# A nanobody against a helical surface of a Pseudomonas DNA repair protein

This site on a Pseudomonas DNA repair protein posed a problem of mixed chemistry. Its helices displayed methionines, aromatic rings and branched aliphatic groups beside charged side chains, so a binder had to cover greasy surface while accommodating neighbours that prefer water. All structures and binding effects described here were computed, and none should be taken as an experimental finding.

Target sequence: MQMSELDYQQALLRYLAERPELAAQLGLGPSSGRPWQPGDLSELQIQHASRLFDEEARLRGMGNWELALSFIARTPQELKRMTLEAHREIAEMVDMEWDQYCQLNHLHC

Starting nanobody: QLQLVESGGGLVQAGGSMRLSCAASRNVVFFVMGWHRQAPGKQRELVAKIDWLSKDYADSVKGRFTISRDNTKNTVYLQMNSLKVEDTAVYYCAALLEILNLTYWGQGTQVTVSS

Structure prediction before any mutation:
């Protein structure tokens, strides 16, 4: 999956589904047997949830896209592959040699 | 290298609306995208920023300005409503890549709000 195809909103909804106490603090009721859909949240709820999501990523020492992948990937192997693909894409965007990029970001390449 | 090109600036009457666009030469999904402005004799200031769905605004523009992005077009927008003479400035698009602490800037677009 290319990062341009990453559904951040889906990742956010899955994040909230795993933290029902946090969803309740944002004013979301319990899921009534179905997952939340994009239209179930107001813009204010999305903004609050996004800030909490971003803070968790920061506390874990990762980019918010890394945390999002952990909620989107179906397997640990898929997560590893998607994460490496994102790093390669970043390195290409900034015209950095792959070995140099890996050293700077403490990646095993 | 990533290039940013702003468009949409110009002259507008106070109370009016204007939309700025920032076209990126590459995918910017990994960047914190922002709009900054610099009025004559003042320091450049952050106006709005967007990181995925999370948006932040300067207090002076809250409720009047909206930042958004269209990743399929590699474009970030600033919708400016209820414009004031104080909003007159050169507006700059910025892209911050946090993991490498790199910032890319556009050349800016003039917005002039007449009373």

Numbering is sequential along each chain and follows no antibody scheme. Each mutant was compared with the parent, meaning the best design up to that point.

## Around the three binding loops

The first mutant carried Phe30→Glu in CDR1 and was predicted to bind more loosely than the parent. The phenyl ring had lain among target Met3, Trp65, Ala86, Glu89, Ile90 and Met93. Glutamate reached target Met1, Trp65 and Ile90 but brought its charge close to Glu89, probably adding repulsion to the loss of packing.

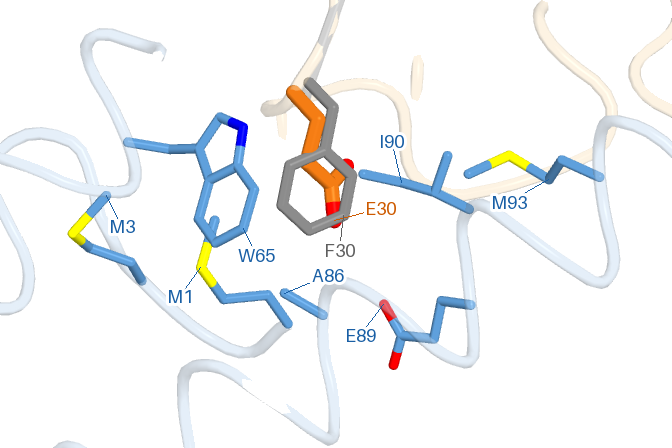
Phe30→Glu, with the old side chain gray, the new one orange, and target residues including Trp65, Glu89 and Ile90 blue. Only one of the repeated predictions is pictured each time, with dashes for its possible hydrogen bonds; the description keeps to bonds found in a majority of the models.

With Ile99→Val in CDR3, the modelled binder appeared to match the parent, which was retained. Valine, one carbon smaller, still touched target Ile90 but no longer reached Tyr101, suggesting that this contact was dispensable.

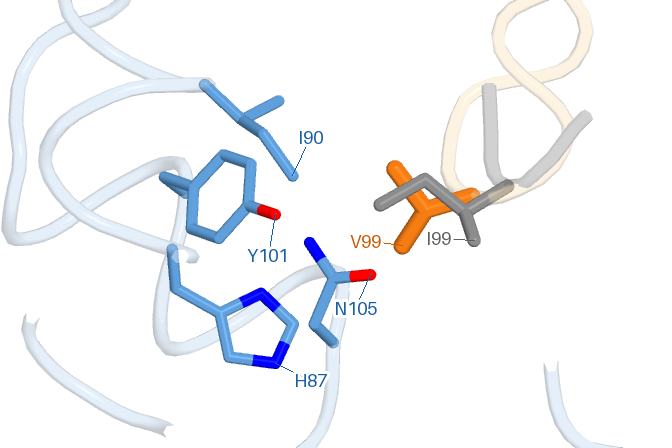
Ile99→Val beside target His87, Ile90, Tyr101 and Asn105.

The affinity of the CDR2 mutant Lys55→Asn was estimated to be lower than the parent's. Lysine had rested against target Gln47 and made backbone hydrogen bonds to Gln47 and Arg51, whereas asparagine only grazed them. The long side chain may have helped hold the backbone in position.

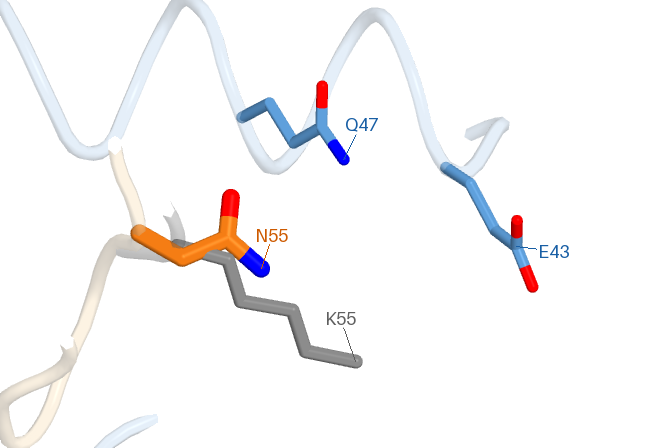
Lys55→Asn with target Glu43 and Gln47.

For Leu102→Ile in CDR3, predicted binding stayed put. Moving the branch closer to the backbone removed a steady contact with target Val94, apparently at little cost, and the edit was not kept.

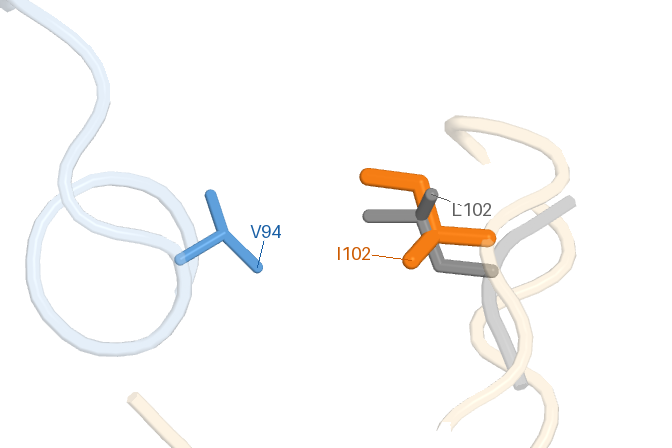
Leu102→Ile next to target Val94.

With Ile99→Asn, the computed complex seemed just as tightly bound, and the parent stood. Packing against target Ile90 and Tyr101 gave way to hydrogen bonds with Tyr101 and Asn105. This CDR3 position seemed able to use either polar or nonpolar partners.

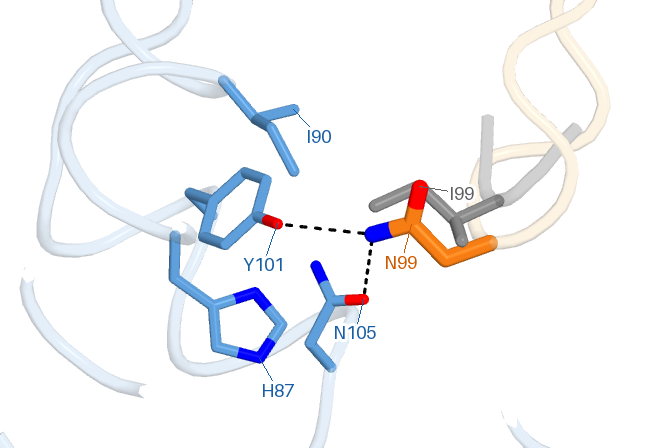
Ile99→Asn among target Ile90, Tyr101 and Asn105.

## CDR2 and the helices facing it

Leu53→Gln gave a binder predicted to be looser than the parent. Leucine had nestled against target Tyr8, Gln9 and Ile46, with its backbone hydrogen-bonded to Gln47. Glutamine kept only the Tyr8 and Ile46 contacts, and its amide was presumably a poorer partner for those largely nonpolar side chains.

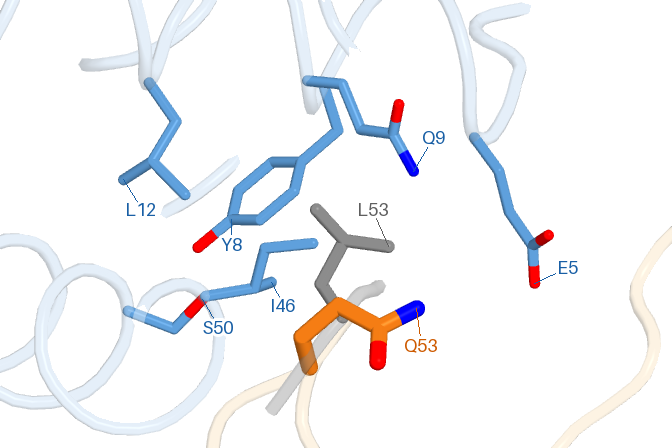
Leu53→Gln with target Tyr8, Gln9 and Ile46.

With Asp51→Asn in place, the binder appeared level with the parent in the prediction, and aspartate stayed. The amide preserved the hydrogen bond to target Asn64 and removed a negative charge near target Asp54. Relieving that apparent repulsion brought no clear benefit.

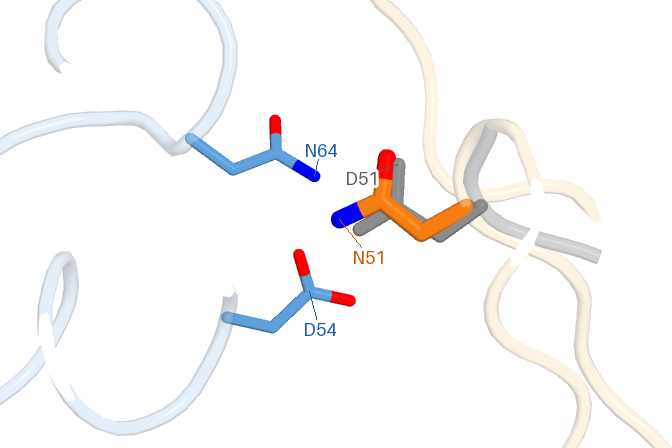
Asp51→Asn beside target Asp54 and Asn64.

The Leu53→Ser mutant's estimated affinity fell below the parent's. Serine merely brushed target Tyr8, Ile46 and Ser50, and the backbone bond to Gln47 was gone. Together with the glutamine result, this suggested that the position needed nonpolar bulk.

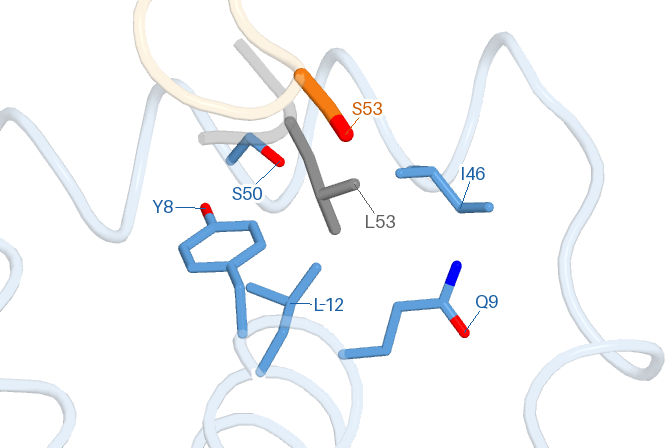
Leu53→Ser with target Tyr8, Ile46 and Ser50.

## CDR3 and CDR1 along the Ile90 helix of the target

As for Leu102→Met in CDR3, computed binding held steady and the parent was unchanged. Methionine lay against target Val94 as leucine had, a reasonable exchange between hydrophobic side chains of similar size.

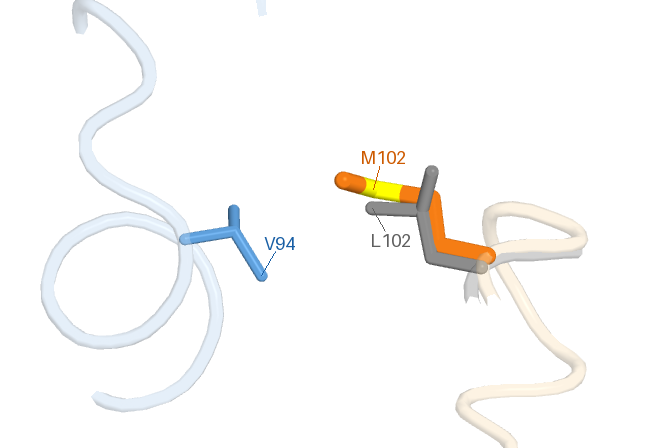
Leu102→Met next to target Val94.

With Leu97→Gly in CDR3, the modelled complex seemed far more loosely bound. Leucine had leaned on target Ile90, while glycine made no lasting contact, and binder Ile99 lost its hold on Ile90 too. The penalty was large for so little contact, so leucine may also have supported the shape of the loop.

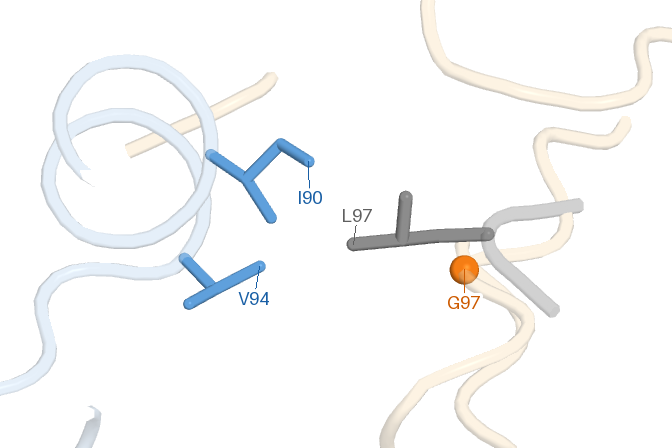
Leu97→Gly facing target Ile90 and Val94.

The charge reversal Arg26→Asp in CDR1 produced a binder predicted to be about as tight as the parent, and it was not carried forward. Aspartate stayed against target Met93 but gave up the salt bridge to Asp95 and the hydrogen bond to the Glu92 backbone. Such polar links often yield little net energy because water competes for them.

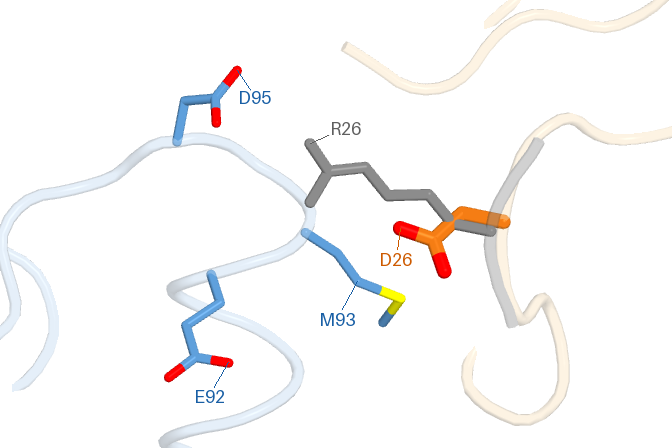
Arg26→Asp with target Glu92, Met93 and Asp95.

With Phe30→Ser in CDR1, the binder was expected to underperform the parent. Serine kept none of the ring's contacts around target Trp65, Ile90 and Met93. Since no charge had been introduced, lost packing seemed enough to do harm here.

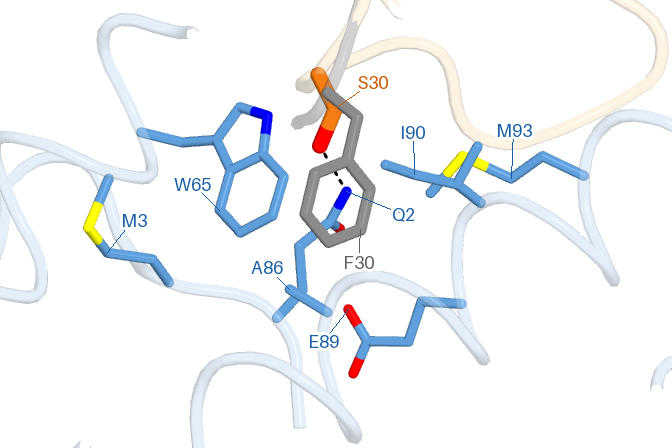
Phe30→Ser among target Trp65, Glu89, Ile90 and Met93.

The affinity of the Phe30→Tyr mutant was estimated to be higher than the parent's, and it became the new parent. The ring lost touch with target Met3 but still lay against Trp65, Ala86, Glu89, Ile90 and Met93. Tyrosine also hydrogen-bonded to target Glu89, which binder Asn27 released. The likely advantage was a hydroxyl able to serve the carboxylate while the ring went on covering nonpolar surface.

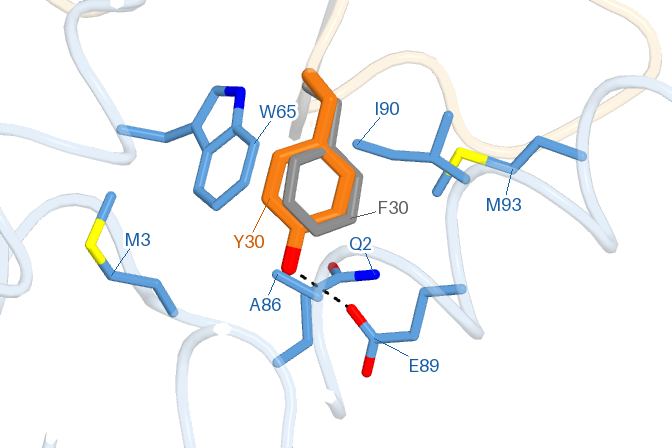
Phe30→Tyr among target Trp65, Ala86, Glu89, Ile90 and Met93.

For Leu97→Asp, made in CDR3 of the Tyr30 parent, predicted binding went down sharply. Aspartate scarcely reached target Ile90, leucine's packing partner, and a carboxylate is costly to strip of water beside hydrocarbon. As with glycine, the result pointed to a need for a hydrophobic side chain.

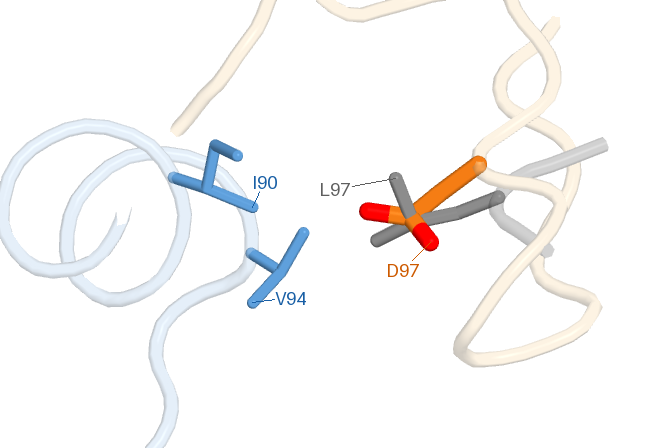
Leu97→Asp facing target Ile90 and Val94.

## The CDR2 turn

With Trp52→Tyr, the computed complex seemed much more loosely bound than the parent. The indole had spanned target Met3, Ser4, Glu5, Tyr8 and Trp65, whereas tyrosine met only Tyr8 and Asn64. A single aromatic ring apparently could not replace the breadth of the fused pair.

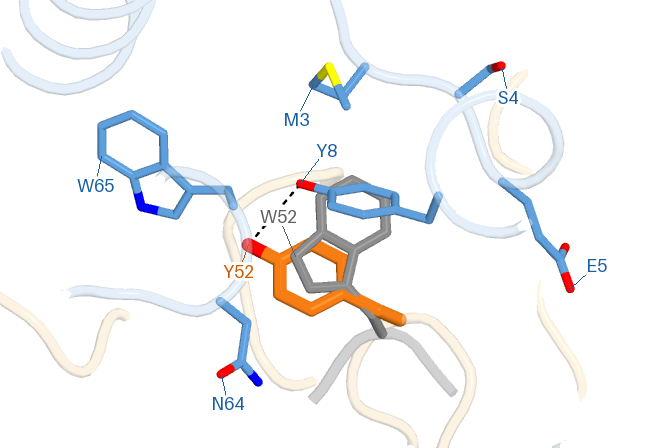
Trp52→Tyr with target Met3, Tyr8, Asn64 and Trp65.

Asp51→Gln yielded a binder predicted to be as tight as the parent, which stayed in place. Glutamine removed the like charge near target Asp54 but lost the hydrogen bond to target Asn64. Binder Trp52 picked up a bond to that asparagine, perhaps compensating.

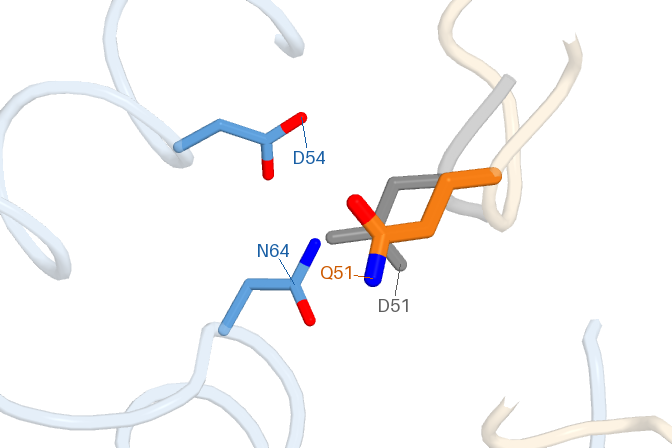
Asp51→Gln beside target Asp54 and Asn64.

With Ser54→Leu in place, the modelled binder appeared to outbind the parent, and the edit was carried forward alongside Tyr30. Serine had touched target Ser50 and Asp54, and leucine extended this to target Arg51. Even charged side chains have hydrocarbon stems, and leucine probably covered more of that surface along the helix.

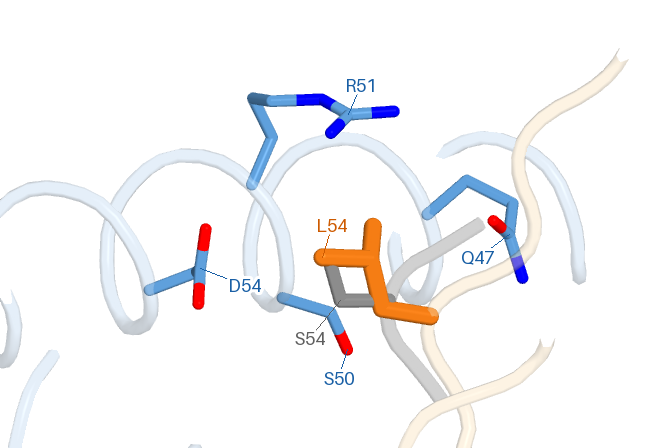
Ser54→Leu with target Gln47, Ser50, Arg51 and Asp54.

## CDR1 beside target Trp65 and Glu89

The Tyr30→Glu mutant's affinity was estimated to be lower than that of its Tyr30, Leu54 parent. Glutamate kept contact with target Trp65 and Ile90, lost Ala86 and Met93, and replaced the hydrogen bond to Glu89 with a nearby like charge. Binder Gln1 and Arg26 also let go of target Asp95, just as they had with Phe30→Glu.

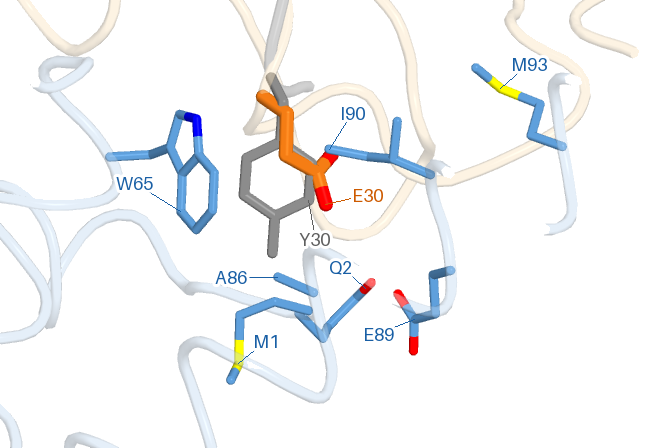
Tyr30→Glu among target Trp65, Glu89, Ile90 and Met93.

## The interface as a whole

The best design combined Phe30→Tyr with Ser54→Leu. Its predicted binding ranked far above that of the starting nanobody, and its interface was modelled with confidence.

Final sequence: QLQLVESGGGLVQAGGSMRLSCAASRNVVYFVMGWHRQAPGKQRELVAKIDWLLKDYADSVKGRFTISRDNTKNTVYLQMNSLKVEDTAVYYCAALLEILNLTYWGQGTQVTVSS

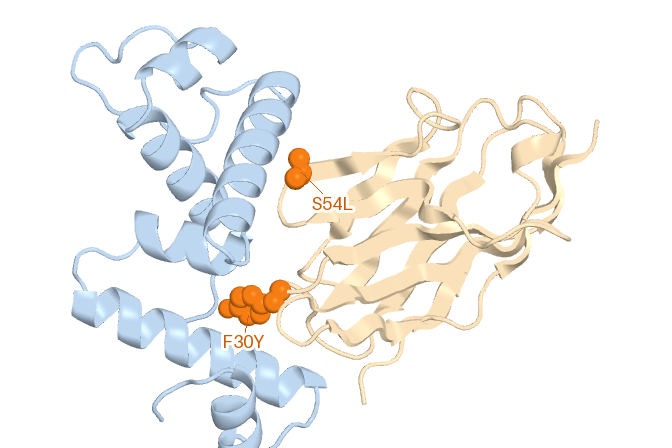
The final complex, with the target pale blue, the binder pale orange, and the side chains that differ from the start as orange spheres.

The predictions favored hydrophobic anchors in all three loops. In CDR1, position 30 did best with an aromatic ring against target Trp65, Ile90 and Met93, especially tyrosine, which could also bond to Glu89. In CDR2, they favored the broad indole of Trp52, leucine at 53 against target Tyr8 and Ile46, leucine at 54 along the polar helix face, and lysine over asparagine at 55. In CDR3, they strongly favored keeping Leu97 against target Ile90.

Binder positions 26, 51, 99 and 102 tolerated the replacements tried without any predicted gain, even when a salt bridge or a like-charge pairing was removed. The changes to avoid, on these predictions, were an acid or a small polar residue at 30, polar side chains at 53 and, above all, a smaller ring at 52 or the loss of the hydrophobic side chain at 97.